# Side-chain swaps in a minibinder against a bacterial HIT domain-containing protein

The target was a bacterial protein containing a HIT (histidine triad) domain, and the sequence used may represent only one domain of it. Its binding site consisted largely of proline-rich loops, bordered by helices.

Target sequence: MSTPACKACVGTWPDRSHLIADCELTRAYLHDDQFFPGWTVLVLKRHATELFHLSRDERSRLMEEVSGVAALLAQKWQAVKINYELLGNQLPHIHWHLIPRLPQDPAPLEPVWRIAHEPVRLAPDALASEIDRLRKIWPFHPNQSPVNL

Starting minibinder, 94 residues: MLDPSLERAFRRVFRILRRAARAPDSKKGAKRAIREFKKALRIAARIYERAGERKLARAFRAMAKNYDNPPAQTRASARILIVVLSKLRRELRR

Predicted structure:
């Protein structure tokens, strides 16, 4: 049961126009700012705020989704590294940031939060096109066996 | 301190990246930004190879091969890569 105060539960965050796909336990969205190309947010479908609140089975399945999406992003953007960030200070509802770090990264040894930059917002048609391409190669489907990674 | 051919590669890639960053917001400008940026990625790969950065050189080449990011990201990436390569050039001139 979602809480009335949780933006992720009520669906007001992330922006629905950025939704890539449902996985079994998460929904995947392109991050609003695409300065770091391919930055993706996986939002847990049910309300939980800490990994240790999840069952062992839930944590295992969650990590399979995180790993599978990260592998897709690394290949699509030819990332040098994926950063995996589970924070939650502003919104405690479990959500993972998966951030491809590319060869042209301006400060590859710094977390993205320390890198000042002008946001890159995709126009609606470019955004829809990127989402469509990601859906076609998406590694998971909510009601079927995991696709081969 | 830099080899003259390597200095020429830096001058060429900066010129190309400035063209990509400045490409107009039109269909023709979008194609130009992507085309120019891919060319710059291949030059950057050669620069990093000469600098002994084999892993980065391979990453730049791989990125260039199938590059099709949106024009706004491409223009931003071009501006970023100018800064990144400027830092590399300064380090190599030491």
């Amino acid at each position: 049961m979602s809480t009335p105060a949780c933006k992720a539960c009520v669906g007001t965050w992330p922006d629905r126009s950025h939704l890539i796909a449902d996985c079994e336990l998460t929904r995947a969205y392109l991050h609003d700012d695409q300065f770091f190309p391919g930055w993706t947010v996986l939002v847990l479908k049910r309300h939980a705020t800490e990994l240790f609140h999840l069952s062992r089975d839930e944590r295992s399945r969650l990590m399979e989704e995180v790993s599978g999406v990260a592998a897709l992003l690394a290949q699509k953007w030819q990332a040098v590294k994926i950063n995996y960030e589970l924070l939650g200070n502003q919104l405690p509802h479990i959500h993972w940031h998966l951030i491809p770090r590319l060869p042209q990264d301006p400060a590859p040894l710094e977390p993205v939060w320390r890198i000042a930059h002008e946001p890159v917002r995709l126009a609606p048609d470019a955004l829809a096109s990127e989402i469509d391409r990601l859906r076609k190669i998406w590694p998971f489907h909510p009601n079927q066996s995991p696709v081969n990674l | 301190m830099l080899d003259p051919s390597l200095e020429r590669a830096f001058r060429r890639v900066f010129r190309i990246l400035r063209r990509a960053a400045r490409a107009p917001d039109s269909k023709k400008g979008a194609k130009r930004a992507i085309r120019e940026f891919k060319k710059a990625l291949r030059i950057a790969a050669r620069i990093y190879e000469r600098a002994g950065e084999r892993k980065l050189a391979r990453a730049f080449r791989a990125m260039a091969k199938n590059y099709d990011n949106p024009p706004a990201q491409t223009r931003a990436s071009a501006r970023i890569l100018i800064v990144v390569l400027s830092k590399l050039r300064r380090e190599l001139r030491r």

Initially, binder helix 3 lay against target Gln78, Pro103 and Gln104. The following loop reached target Trp77, Leu122, Glu130 and Arg133, while helix 4 met target Gln34, Phe35, Pro37, Gln104 and Pro106.

All structures and binding effects were computed, not measured. Each variant was built from, and compared with, the best design up to that point, termed the working design.

## Alanine in place of Asn69

Alanine in place of Asn69, in the loop before binder helix 4, was predicted to boost binding. Asparagine had hydrogen-bonded to target Trp77, whereas alanine made no persistent contact, and binder Pro70 gained packing against target Ala126. The smaller side chain may have let the loop settle more comfortably. The swap was kept.

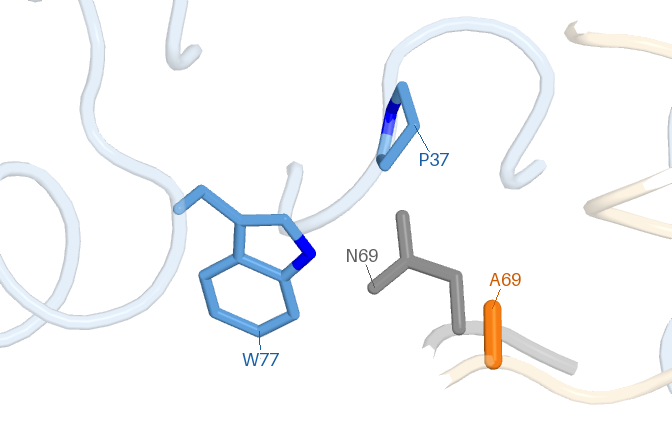
Alanine (orange) in place of binder Asn69 (gray), with target Pro37 and Trp77 in blue. Each close-up shows one of several predicted models, with close polar atoms joined by dashes; the discussion ignores those that don't recur across predictions.

## Leucine in place of Asp68

With leucine in place of Asp68 in the same binder loop, predicted affinity was much lower. Aspartate had formed a salt bridge with target Arg133, which an uncharged side chain cannot supply. That loss was a plausible cause, although the variant could not be placed reliably on the target. Asp68 was retained.

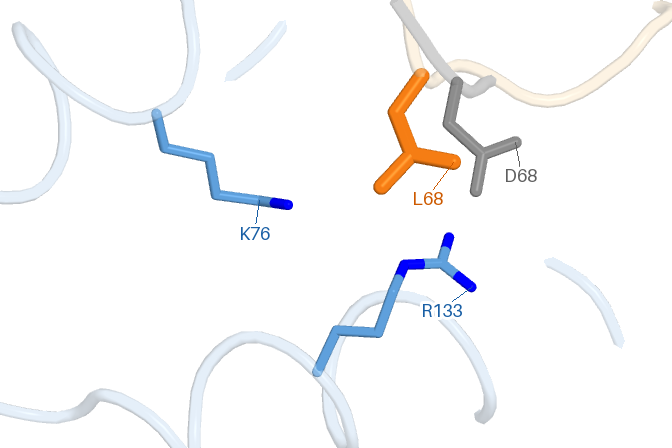
Leucine in place of binder Asp68, shown with target Lys76 and Arg133.

## Histidine in place of Ile80

Histidine in place of Ile80, on binder helix 4, was expected to enhance affinity greatly. Like isoleucine, it rested against target Phe35, Gln104 and Pro106, but it added a hydrogen bond to the Phe35 backbone. A flat ring with polar nitrogens probably suited this mix of nonpolar surface and exposed backbone.

Binder Met63, Ala69 and Ala72 also gained contacts with target Leu102, Trp77 and Leu122, respectively. Binder Pro70 left target Ala126, and binder Gln73 lost its bond to the backbone of target Gln34. This variant became the working design.

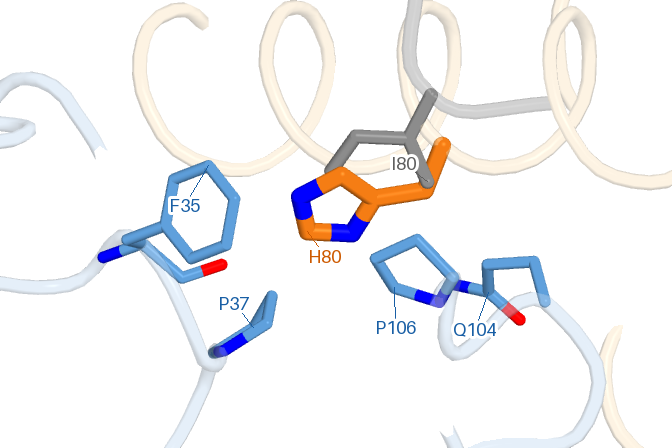
Histidine in place of binder Ile80, among target Phe35, Pro37, Gln104 and Pro106.

## Histidine in place of Met63 and glutamate in place of Asp68

Histidine in place of Met63 on binder helix 3, together with glutamate in place of Asp68 in the loop, made the modelled interface deteriorate sharply. Histidine kept methionine's packing against target Leu102 and Pro103, and hydrogen-bonded to target Gln104 and the Trp77 backbone. Glutamate, though still negative, lost the salt bridge to target Arg133, perhaps because of its extra length. Binder Leu56, Ala69 and Ala72 also lost contacts. The effects of the two swaps could not be separated, and neither was kept.

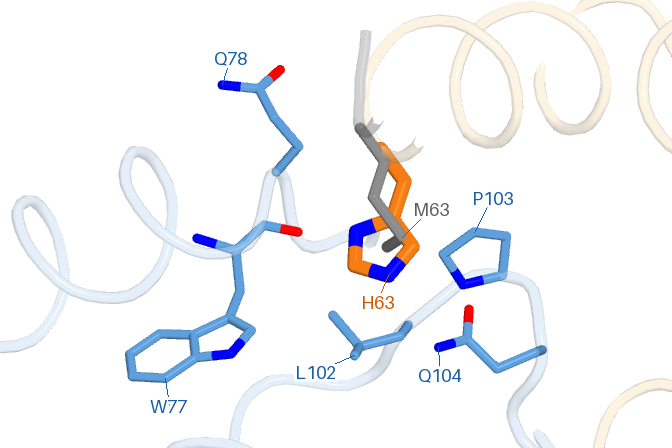
Histidine in place of binder Met63, with target Trp77, Gln78, Leu102, Pro103 and Gln104.

## Valine in place of Asp25

Valine in place of Asp25, in an earlier binder loop, was predicted to diminish binding substantially. Aspartate had touched target Ala123, but valine found no lasting partner. Binder Leu56, Ala72 and Ala76 also parted from target Pro103, Leu122 and Val120, respectively. The branched, nonpolar residue may have altered the loop and shifted the binder's seating. The swap was discarded.

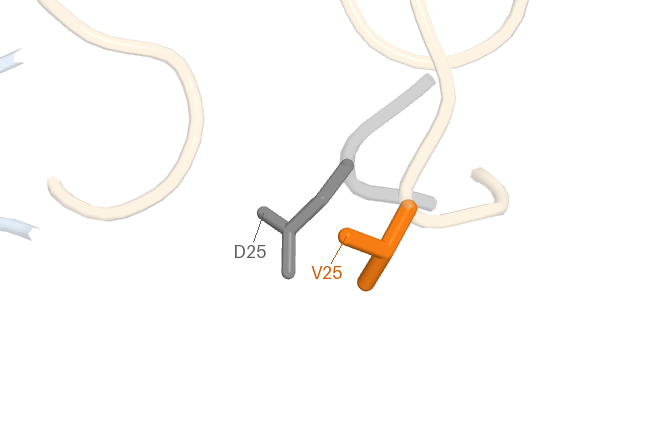
Valine in place of binder Asp25, with the previous binder superimposed on the new pose and no target residue near enough to draw.

## Threonine in place of Val84

The variant with threonine in place of Val84, on binder helix 4, was predicted to bind far worse. Valine had leaned on target Gln104, while the similarly sized threonine hydrogen-bonded to the backbone of target Gln104 and Asp105. Contacts with target Ala126 and Pro106 appeared elsewhere, but the binder loop lost its salt bridge to target Arg133 and its packing against target Trp77 and Glu130. The new bonds may not have repaid these losses and the cost of stripping water from a hydroxyl. Val84 stayed.

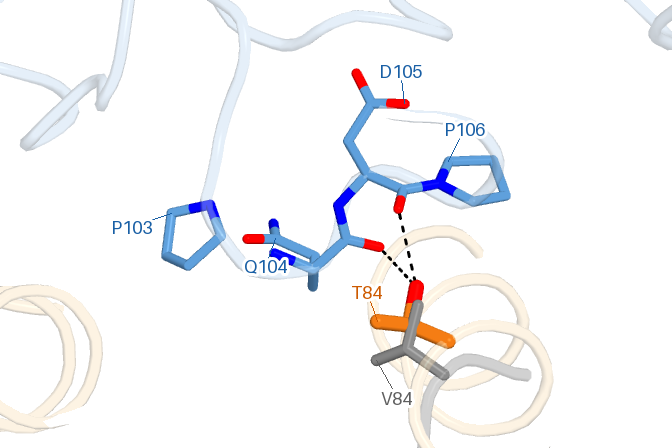
Threonine in place of binder Val84, beside target Pro103 through Pro106.

## Tyrosine in place of Met63

Tyrosine in place of binder Met63 was expected to reduce affinity severely. The flexible methionine had fitted against target Leu102, Pro103 and Gln104, where a rigid aromatic ring may have been too bulky. No dependable model of the complex emerged to check this, and the working design was unchanged.

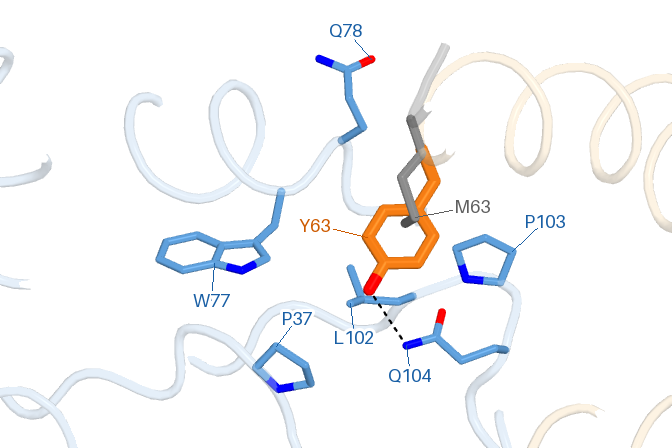
Tyrosine in place of binder Met63, with target Pro37, Trp77, Gln78 and Leu102 through Gln104.

## Threonine in place of Phe37

With threonine in place of Phe37 on binder helix 2, the modelled interface deteriorated markedly. Phenylalanine had only grazed target Gln104, so losing that contact explained little. Farther away, binder Ala69 and Gln73 lost target Trp77, and binder Ala72 lost target Leu122, although binder Pro70 reached target Ala126. The large ring may have supported the binder's own fold, and it was retained.

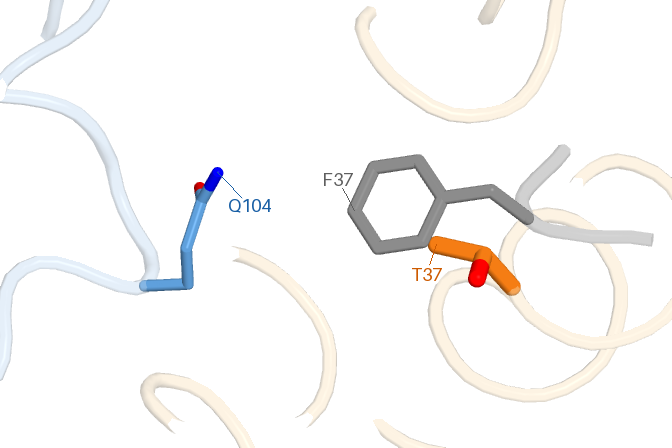
Threonine in place of binder Phe37, shown with target Gln104.

## Isoleucine in place of Arg79

Isoleucine in place of Arg79, on binder helix 4, gave a far lower predicted affinity. Arginine had made only glancing contact with target Val120, and isoleucine held none. Packing against target Trp77, Leu122 and Glu130 was lost at other binder positions, while contact with target Ala126 was gained. The local contacts did not account for so large an effect. The swap was dropped.

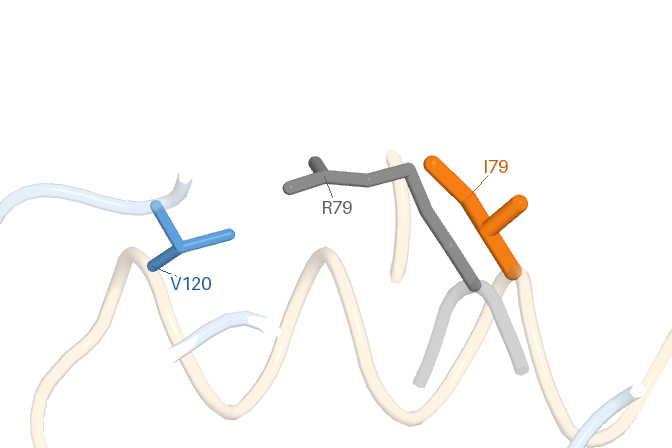
Isoleucine in place of binder Arg79, shown with target Val120.

## Leucine in place of both Phe60 and Gln73

Leucine in place of both Phe60 (binder helix 3) and Gln73 (helix 4) was predicted to diminish binding strongly. At position 60, the smaller side chain still met target Pro103 but no longer reached Gln104. At position 73, leucine stayed against target Gln34, Trp77 and Leu122 but gave up the Gln34 hydrogen bond and the Pro37 contact. Binder Ser77 gained a contact with target Gln104, while binder Ala59 and Ala72 lost their packing. Either swap could have been responsible, and both were set aside.

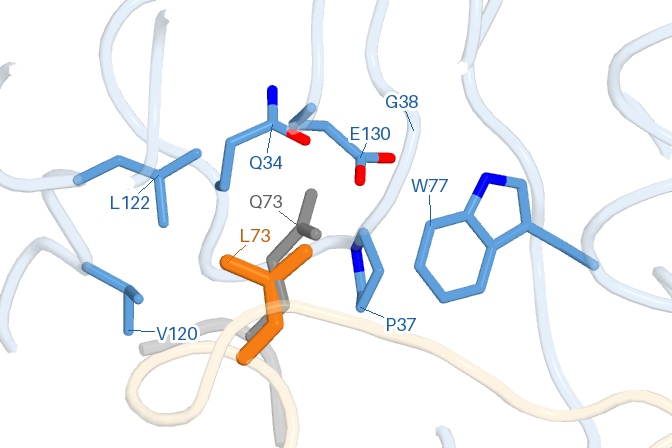
Leucine in place of binder Gln73, with target residues including Gln34, Pro37, Trp77 and Leu122.

## Glutamate in place of Phe37 and serine in place of Phe60

A binder carrying glutamate in place of Phe37 and serine in place of Phe60 was predicted to bind much worse. Binder Phe60 had covered target Pro103 and Gln104, and binder Phe37 had brushed the latter. Replacing both rings with polar groups may have weakened the fold as well as the interface, but the variant's position on the target was too uncertain to interpret. Both phenylalanines remained.

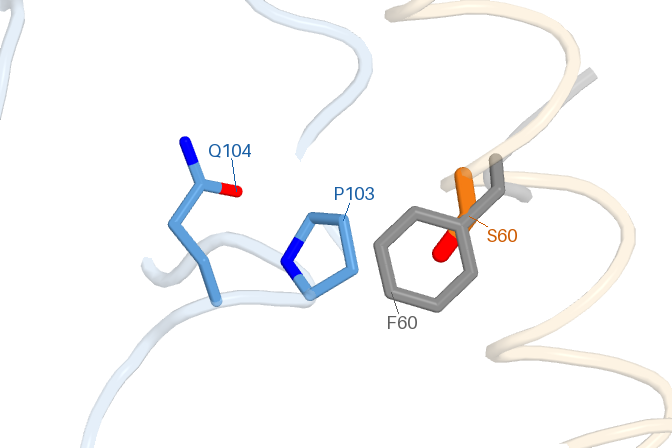
Serine in place of binder Phe60, shown with target Pro103 and Gln104.

## Methionine in place of Leu56 and glutamate in place of His80

Methionine in place of Leu56 on binder helix 3, combined with glutamate in place of His80, was expected to reduce affinity considerably. Methionine preserved the contact with target Pro103. Glutamate packed where histidine had, but lacked the bond to the backbone of target Phe35 and brought a negative charge near target Asp105. Contacts with target Leu102, Glu130 and Arg133 were lost elsewhere, and others formed with Ala126 and Gln104. Charge repulsion was a likely contributor, though neither swap was tested alone. The variant was not carried forward.

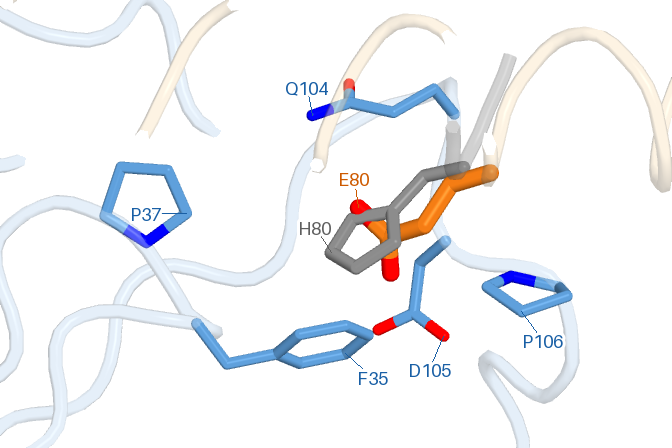
Glutamate in place of binder His80, with target Phe35, Pro37, Gln104, Asp105 and Pro106.

## Leucine in place of Met63

For leucine in place of binder Met63, predicted affinity was lower. Leucine contacted target Trp77 and Gln78 instead of Leu102, Pro103 and Gln104. Nonpolar character alone therefore seemed insufficient, and methionine's longer, unbranched chain may have been needed to reach that target loop. Met63 was kept.

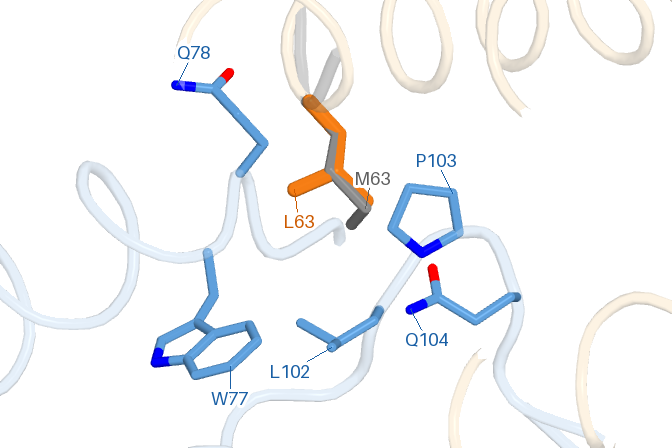
Leucine in place of binder Met63, with target Trp77, Gln78 and Leu102 through Gln104.

## Serine in place of Asp68 and isoleucine in place of Leu81

Serine in place of Asp68 in the binder loop, with isoleucine in place of Leu81 on helix 4, was predicted to diminish binding greatly. Serine could not reproduce the salt bridge to target Arg133, and isoleucine's different branching may have disturbed the packing that leucine had made with target Gln104. Without a trustworthy bound arrangement, both explanations stayed tentative. Neither swap was adopted.

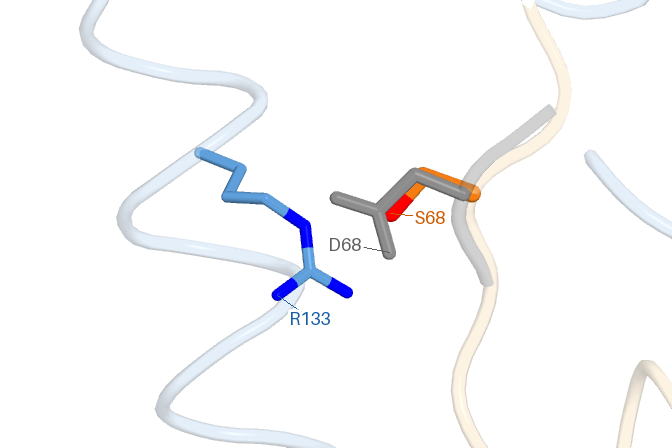
Serine in place of binder Asp68, with target Arg133 and the variant overlaid on the earlier design's pose.

## Isoleucine in place of Gln73 and valine in place of Ala76

With isoleucine in place of Gln73 and valine in place of Ala76, both on binder helix 4, the modelled interface improved. Isoleucine gave up the hydrogen bond to target Gln34 but still packed against Gln34, Trp77, Leu122 and, unlike the earlier leucine, Pro37. Valine kept alanine's contact with target Val120 and extended to Phe35. Binder Val83 gained target Pro106, while binder Ser77 lost a hydrogen bond to target Gln104. Fuller nonpolar packing probably outweighed the lost bonds, although neither swap could be credited alone. Both were kept.

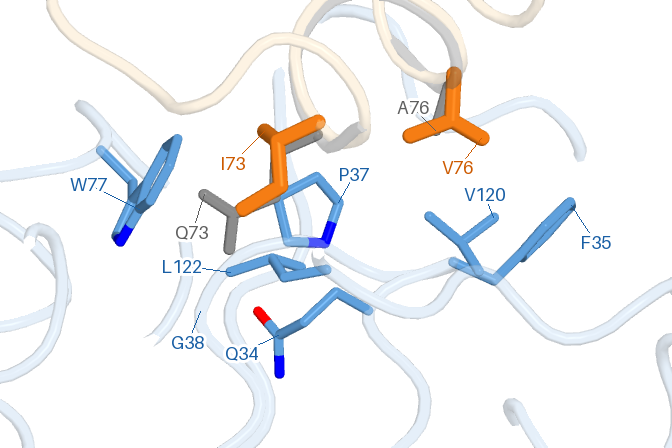
Isoleucine in place of binder Gln73 and valine in place of binder Ala76, with target residues including Gln34, Phe35, Pro37, Trp77, Val120 and Leu122.

## The design with Ala69, Ile73, Val76 and His80

This last variant was the best overall. It was predicted to bind far better than the starting design, and its interface was modelled with confidence.

Final sequence: MLDPSLERAFRRVFRILRRAARAPDSKKGAKRAIREFKKALRIAARIYERAGERKLARAFRAMAKNYDAPPAITRVSARHLIVVLSKLRRELRR

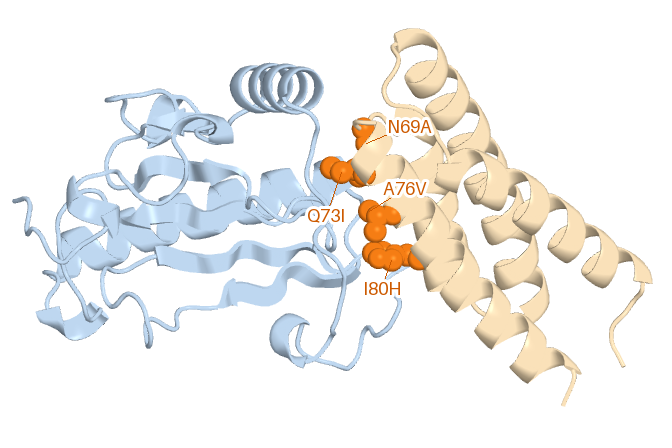
The final complex, with the target in pale blue, the binder in pale orange and side chains that differ from the start as orange spheres.

## What the predictions favored

The predictions favored close, largely nonpolar packing along binder helices 3 and 4. Binder Leu56, Ala59, aromatic Phe60 and flexible Met63 covered target Pro103, with binder Leu81 and Val84 against target Gln104. Branched Ile73 and Val76 of the binder together met the target patch of Phe35, Pro37, Trp77, Val120 and Leu122, and a small alanine suited binder position 69.

Histidine at binder position 80 gave the largest predicted gain, and aspartate was preferred at 68 in every comparison. However, neither the histidine's backbone bond nor the aspartate's salt bridge appeared among the final contacts, so those explanations remained provisional.

The predictions argued against replacing binder Met63, making position 84 polar or, more tentatively, placing negative charge near target Asp105. They also favored keeping binder Asp25, Phe37 and Arg79 despite their sparse contacts. Extra hydrogen bonds were not enough on their own to raise predicted affinity, and the surrounding packing appeared to matter at least as much.